The binder covered a largely helical patch on osmotically inducible protein C, where lysine side chains lay beside a few nonpolar ones and the edges ran into loops. It was a minibinder of 85 residues, and each variant was made from the best design so far and compared with it. All structures and binding outcomes here were computed, and none was measured.

Target sequence: MKLTIKHDDIEADLSYGPLAIGKENGYSPLQLLVSSIAGCSAIVFRTILEKKRITYDTFTIETEIGRSEALSKPVESVHLHYKIKAQNITEEQLDKALQLAVKNCTIVQSVKDSIKVTETIELIK

Starting binder sequence: GPPSPEVIRLIEALLAAARRGDADGARAANDALMRVATPDEDEDVEDAVIVGIMIADRAGDPALKRVLEALLRRVNDQMERRRRQ

Co-folded model of the target and the binder:
């Protein structure tokens, strides 16, 4: 991956196309960090649901971010709130599957010593 | 409740075998788990095999992944039989 920096633009050459990074001309580094955490958890969670033969329609993730009071305000916590429409499964079973997903998510495990990642899930019938 | 110490040990053996690419070791640990685990522990065994599949996938080891997927089918079949008793 190569980044090209110009006066008004930062662009990363990703495999599915260029990614703009910035406050006004792209996605913020914060959005990209949180998206990678949430997206990794989603990929693993989806894999687990499929391996458990759980039938679901769709699911969504909403994120809440906590930042420390330190000068640079580093990200201190990320909460992942899942909502899933599924049949023939309990919220307890989904919660256990989500905990397994987060525990086995490479990105979450990579940041766990600096960012507290928490998760909740709501079953929508 | 938590799994028994014996089930925990066998789960760790299965995952250690998966991490080193040892399909025979993973199969042996799963066979022991299927004999030892109670119905209340079946989901813990299923979860361990799923984690093993993810380990094999991340390592780019398709032969191990196929073995672990076959082991998962055996675990799932046993879980279904025990629910119907």
């Amino acid at each position: 991956m190569k980044l090209t920096i110009k006066h008004d633009d930062i662009e990363a050459d990703l495999s599915y196309g260029p990614l703009a990074i910035g406050k006004e001309n792209g996605y913020s580094p914060l959005q990209l960090l949180v998206s990678s955490i949430a997206g990794c958890s989603a990929i693993v969670f989806r894999t687990i649901l499929e391996k458990k033969r759980i039938t679901y329609d769709t699911f969504t993730i909403e994120t809440e971010i906590g930042r420390s009071e330190a000068l640079s305000k580093p990200v201190e916590s990320v909460h992942l709130h899942y909502k899933i429409k599924a049949q023939n499964i309990t919220e307890e079973q989904l919660d256990k599957a989500l905990q397994l997903a987060v525990k086995n998510c490479t990105i979450v495990q990579s940041v766990k010593d600096s960012i507290k990642v928490t998760e909740t899930i709501e079953l929508i019938k | 409740g938590p799994p028994s110490p014996e089930v925990i040990r066998l789960i760790e053996a299965l995952l250690a075998a998966a991490r080193r690419g040892d399909a025979d070791g993973a199969r042996a640990a799963n066979d022991a788990l299927m004999r030892v685990a109670t119905p209340d522990e079946d989901e813990d065994v299923e979860d361990a095999v799923i984690v093993g599949i993810m380990i094999a996938d991340r390592a780019g080891d398709p032969a191990l992944k196929r073995v672990l997927e076959a082991l998962l089918r055996r675990v799932n079949d046993q879980m279904e039989r025990r629910r119907r008793q």

In the starting model, the binder met the target through its third and fourth helices. Acidic binder residues paired with target K51, K52 and K96 in salt bridges, the close contacts between opposite charges. Binder I50, V51 and M54 lay against a stretch that included target V44, I48, K51, K52, L100 and N104, while binder R58 made a hydrogen bond to the backbone of target N104.

## Variant 1: E69K

Binder E69, in the fourth helix, formed a salt bridge with target K51. With E69K reversing its charge, the variant was predicted to underperform the starting design.

The new lysine sat near target K51, and binder I50 lost its contact with target K52. Replacing an attraction with a repulsion between positive charges was the likely cause. The change was dropped.

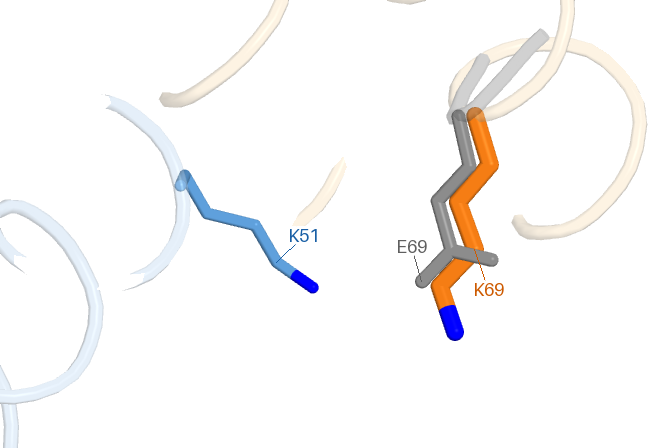
E69K in the binder beside target K51, with the old side chain in gray, the new one in orange and the target's residues in blue. The close-ups each come from a single predicted structure, whose polar contacts are dashed; some don't hold up in repeat predictions, and the text doesn't count them.

## Variant 2: E46K and E69A

Binder E46, in the third helix, paired with target K52, and binder E69 paired with target K51. What E46K and E69A did together was reduce predicted binding.

Binder K46 still rested against target K52, but A69 had no consistent partner. Binder M54 gained target T47 and lost N104, while binder I50 and L72 lost their contacts with target K52 and K51, respectively. Stripping acidic partners from these neighboring lysines plausibly loosened the whole patch, although the cost could not be assigned to either change alone. Neither was kept.

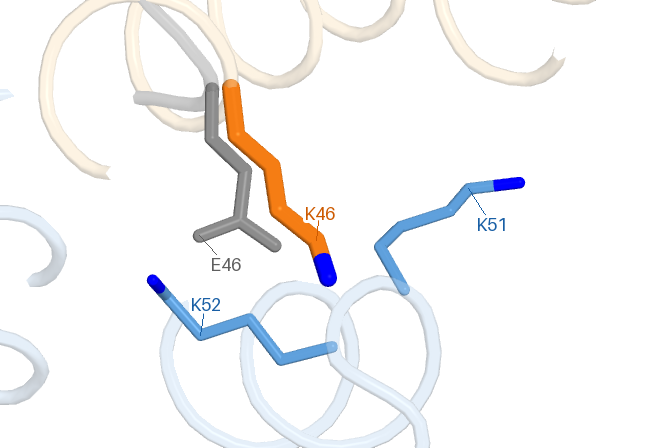
The binder's E46K change, with target K51 and K52.

## Variant 3: R73W

Binder R73, in the fourth helix, only grazed R53 in a target loop. Put simply, R73W left the binder predicted to stick about as tightly as before.

The tryptophan also just brushed target R53. An aromatic ring can stack favorably against arginine, but this one apparently had too little contact to benefit. The starting design remained the best so far.

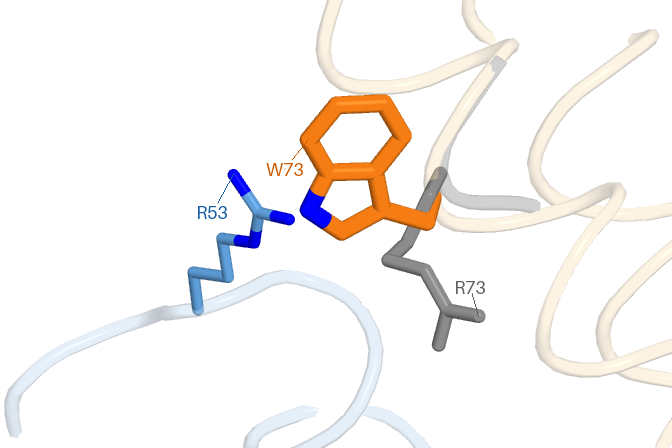
R73W in the binder, shown with target R53.

## Variant 4: I50E

Binder I50, in the third helix, nestled against target K51 and K52. Following I50E, the binder was expected to hold the target far less tightly.

The glutamate touched only target K51, and the binder moved to a different position. Binder E46 lost its salt bridge to target K52, D47 left target L100, and M54 left target I48. New contacts, from the backbone of binder G1 to target E92 and K96 and from binder E12 to target K103, did not compensate.

An acid beside lysines can look attractive, but a lysine carries its charge at the end of a long hydrocarbon stem. Isoleucine probably suited those stems, whereas a charged group would be costly to bury among them. The change was discarded.

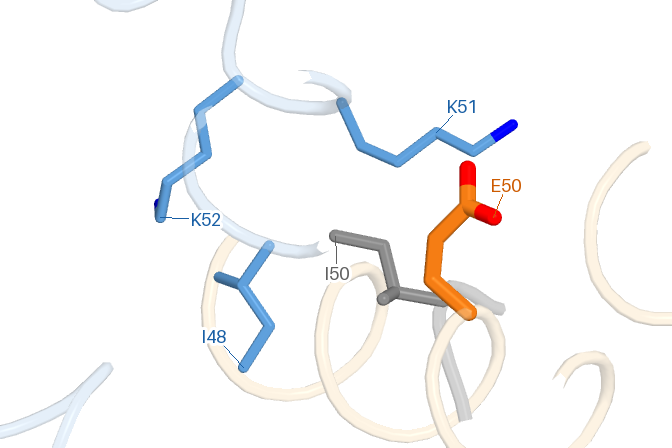
The binder's I50E change among target I48, K51 and K52.

## Variant 5: D47N

Binder D47, in the third helix, made a salt bridge with target K52 and lay against target L100. D47N seemed not to matter for predicted binding.

The asparagine kept the contact with target L100 and made a hydrogen bond to K52. Its similar size and polar tip apparently served as well as the charge had. With no gain, the change was not carried forward.

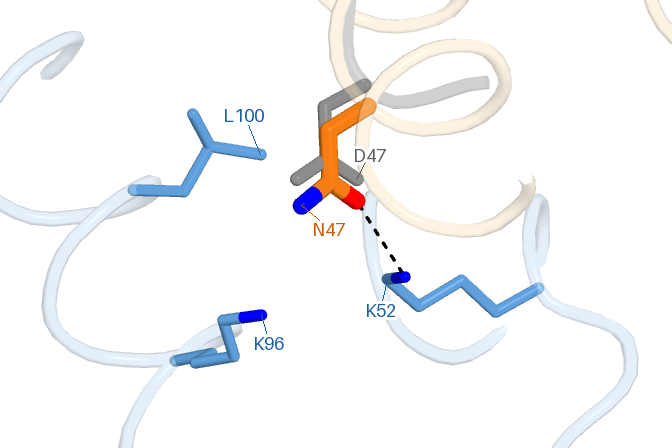
D47N in the binder, with target K52, K96 and L100.

## Variant 6: V7L and V51T

Binder V7, in the first helix, had no regular contact with the target, while binder V51, in the third, lay against target L100 and N104. The variant combining V7L and V51T matched the best design so far in the predictions.

Binder L7 stayed out of the interface, and T51 met target L100 and N104 only lightly. Threonine has nearly the shape of valine, which may explain the tolerance, though neither change was tested alone. Both were set aside.

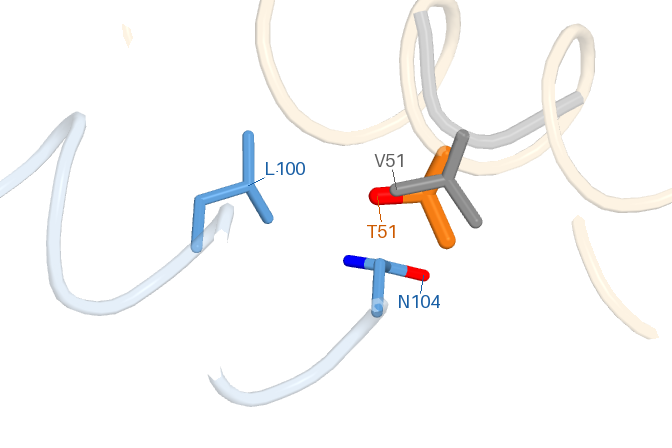
The binder's V51T change near target L100 and N104.

## Variant 7: E69D and R73D

Along the binder's fourth helix, E69 paired with target K51, and R73 made only glancing contact with target R53. The joint effect of E69D and R73D was to boost predicted binding.

Binder D69 kept the salt bridge to target K51 with a shorter side chain, and D73 formed a new one with target R53. Binder K65 also came near the similarly charged target K51, evidently without cancelling the gain. A closer match to this positive surface was a plausible explanation, but the variant could not show which change mattered. Both were carried forward in the new best design so far.

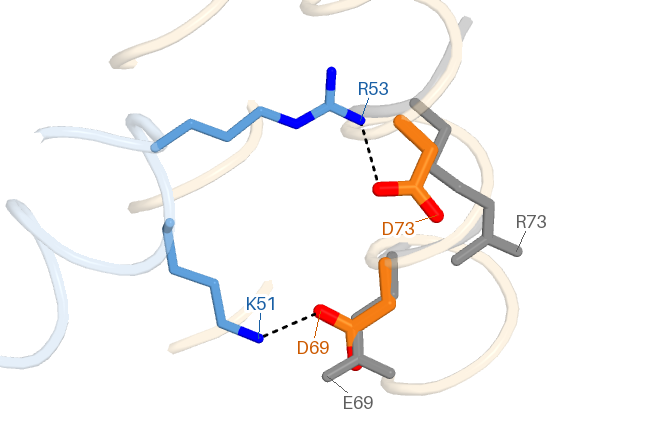
E69D and R73D in the binder, with target K51 and R53.

## Variant 8: I53V

Binder I53, in the third helix, leaned on target K51. In short, I53V made the binder stick more tightly in the model.

The valine, smaller by one carbon, touched the same lysine, so the contacts did not explain the improvement. A better local fit was possible but not demonstrated. I53V joined E69D and R73D in the best design so far.

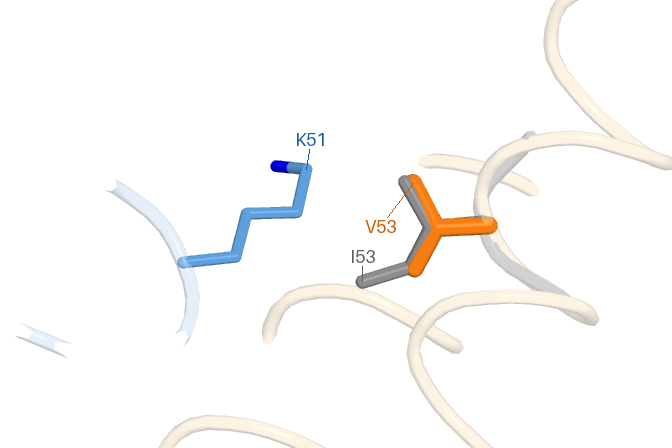
The binder's I53V change beside target K51.

## Variant 9: E46T and I50A

Binder E46 lay along target K52 and formed a salt bridge with it, while binder I50 rested against target K51 and K52. After E46T and I50A shortened both side chains, predicted binding was far weaker.

The model could no longer place the binder reliably, so no new contacts could be read. Losing the nonpolar bulk at binder position 50 was a reasonable suspect given I50E, but E46T may have contributed too. Both changes were dropped.

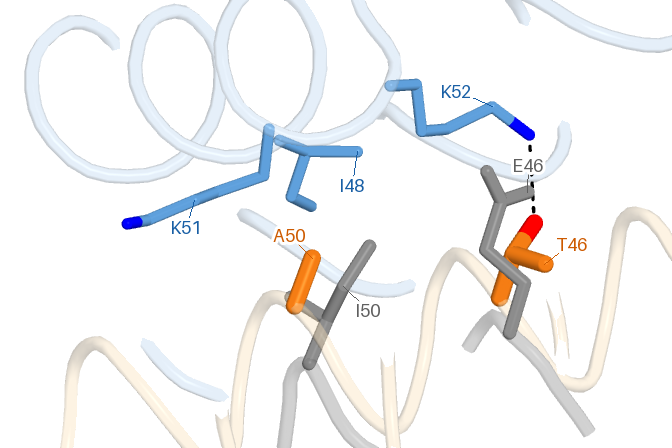
I50A and E46T in the binder, with target I48, K51 and K52.

## Variant 10: D73R

Binder D73 formed a salt bridge with target R53, and D73R restored the starting residue. The reversal appeared to make little difference to computed binding.

The arginine again only skimmed target R53. With arginine, tryptophan and aspartate all tolerated here, the salt bridge seemed to add little. That pointed to E69D as the likelier source of the gain in variant 7, although I53V had since altered the background. D73 stayed.

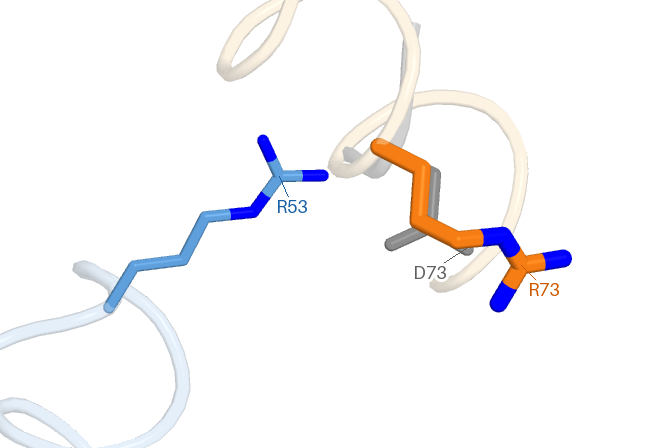
The binder's D73R change, shown with target R53.

## Variant 11: E43D

In the best design so far, binder E43, in the third helix, formed salt bridges with target K52 and K96. The E43D variant was computed to be roughly level with that design.

The shorter aspartate reached the same lysines, whose flexible side chains could presumably adjust to meet it. The glutamate was retained.

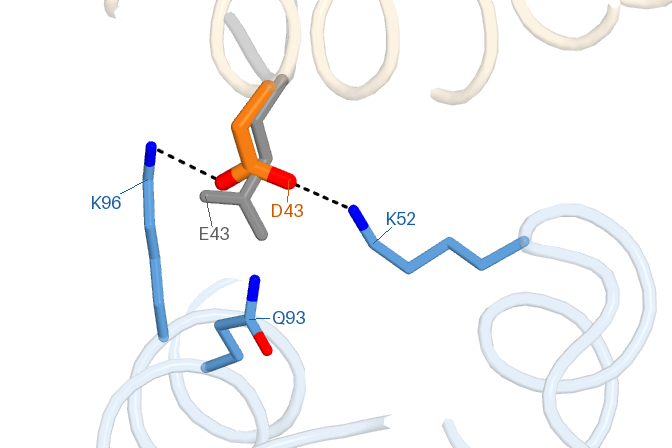
E43D in the binder, with target K52, Q93 and K96.

## Variant 12: N76A

Binder N76, in the fourth helix, made a hydrogen bond to the backbone of target K51 and lay against target R53. What N76A did was lower the predicted affinity.

The alanine still touched target R53 but could not make the hydrogen bond. Salt bridges from binder D44 to target K96 and from binder E80 to target R53 also disappeared. Because backbone atoms move less than long side chains, the asparagine's bond may have helped to fix the binder in place. N76 was kept.

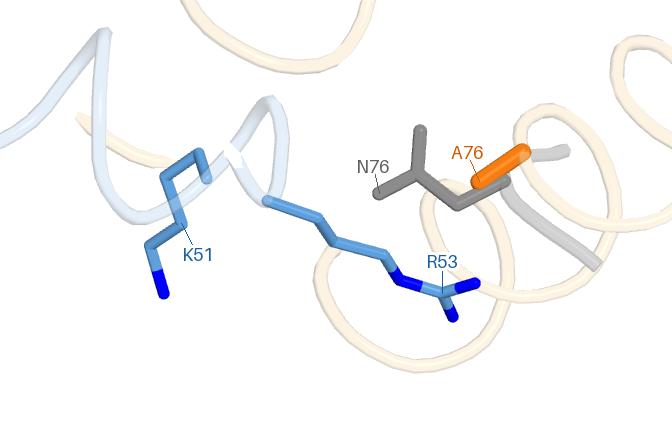
The binder's N76A change near target K51 and R53.

## Variant 13: L72Q

Binder L72, also in the fourth helix, sat against target K51. Simply stated, L72Q gave a binder predicted to stick less tightly.

The glutamine kept that contact and added a hydrogen bond to the backbone of target K51, while binder K65 was no longer near that lysine. Both differences looked favorable, yet a polar group must give up its bonds to water to enter an interface. Leucine probably covered the lysine's stem at less cost, and it stayed in the design.

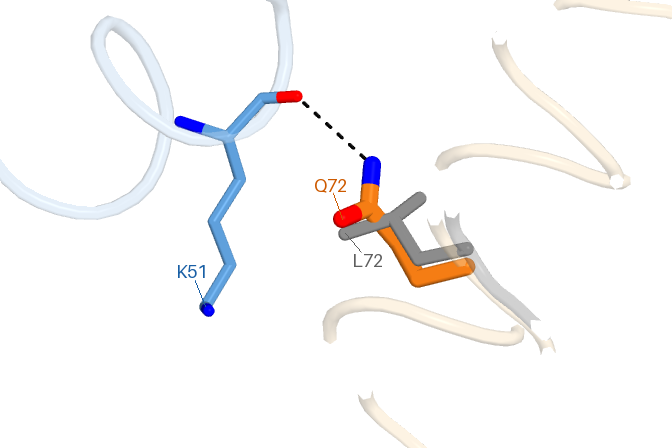
L72Q in the binder beside target K51.

## Variant 14: V51W

By this stage, binder V51 made only faint contact with target L100 and N104. With V51W, the binder was expected to hold the target less tightly.

The tryptophan lay against target L100 and K103. Binder I50 gained contact with target L100 and binder R58 gained a hydrogen bond to target N104, but binder E43 lost its salt bridge to target K96. Since the small threonine had been tolerated, the large ring may have forced a less favorable seating despite its added contacts. The change was not kept.

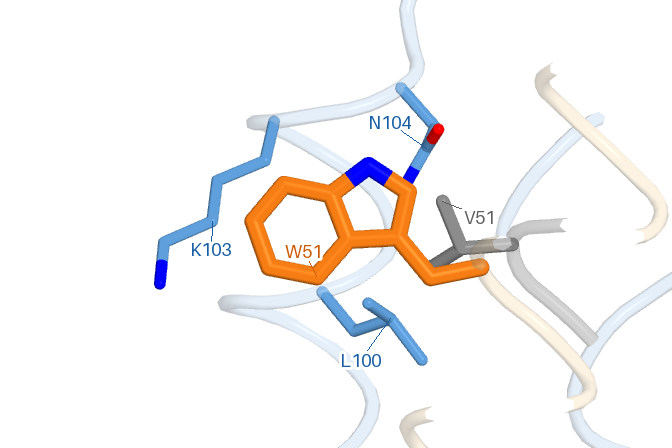
The binder's V51W change, with target L100, K103 and N104.

## Variant 15: E80W

Binder E80, far along the fourth helix, formed a salt bridge with target R53. E80W seemed to hurt binding in the predictions.

The tryptophan found no lasting partner on the target. The variant had probably given up a useful charge pair for nothing in return, so E80 remained.

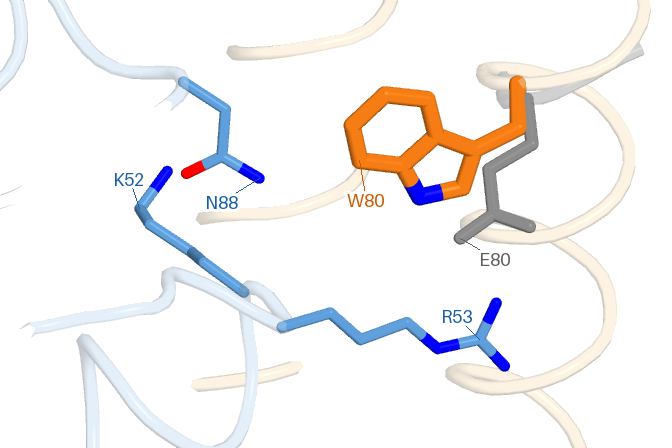
E80W in the binder, with target K52, R53 and N88.

## Variant 16: E46Q

Binder E46 still lay along target K52 and paired with its charge. The E46Q variant was predicted to outperform the best design so far.

The glutamine kept the side-by-side contact and replaced the salt bridge with a hydrogen bond. Binder E43 and D47 already paired with target K52, so a neutral side chain of the same length may have eased the crowding of negative charges. The change was carried forward.

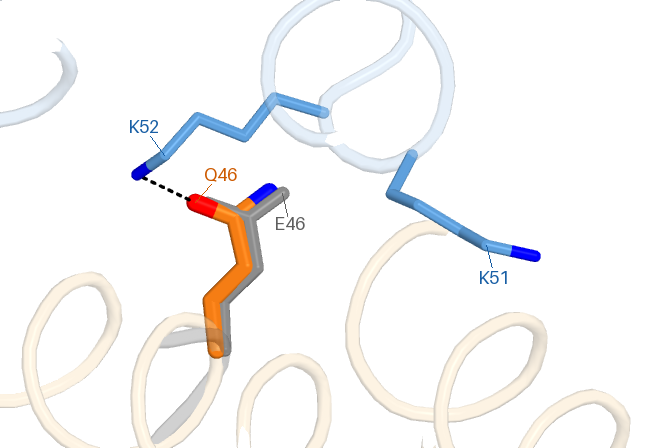
The binder's E46Q change near target K51 and K52.

## What the predictions favored

The best design overall was variant 16, which carried E46Q, I53V, E69D and R73D. It had a confidently modelled interface and was predicted to bind far better than the starting design.

Final binder sequence: GPPSPEVIRLIEALLAAARRGDADGARAANDALMRVATPDEDEDVQDAVIVGVMIADRAGDPALKRVLDALLDRVNDQMERRRRQ

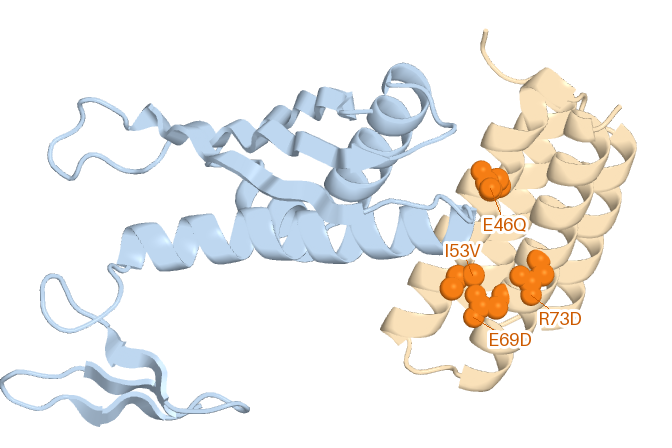
The whole final complex, with the target in pale blue, the binder in pale orange and the side chains that differ from the start as orange spheres.

The predictions favored a binder built around target K51, K52 and R53, with nonpolar side chains against the lysine stems and polar or acidic groups at the charged tips. Binder I50 appeared central, supported by leucine at 72 and valine at 53, while N76 supplied a hydrogen bond to the target's backbone. Binder M54 and R58 extended the interface to target I48 and N104, and D77 paired with target R53, but none of these was varied.

Acids were favored at binder position 69, probably best as aspartate, and at 80. Around target K52, binder position 43 accepted either acid, 47 accepted aspartate or asparagine, and 46 did best with neutral glutamine. Position 73 was permissive. The predictions argued against a positive charge at binder position 69, a charge at 50, shrinking 46 and 50 together, a polar replacement at 72, removing the amide at 76, and tryptophan at 51 or 80.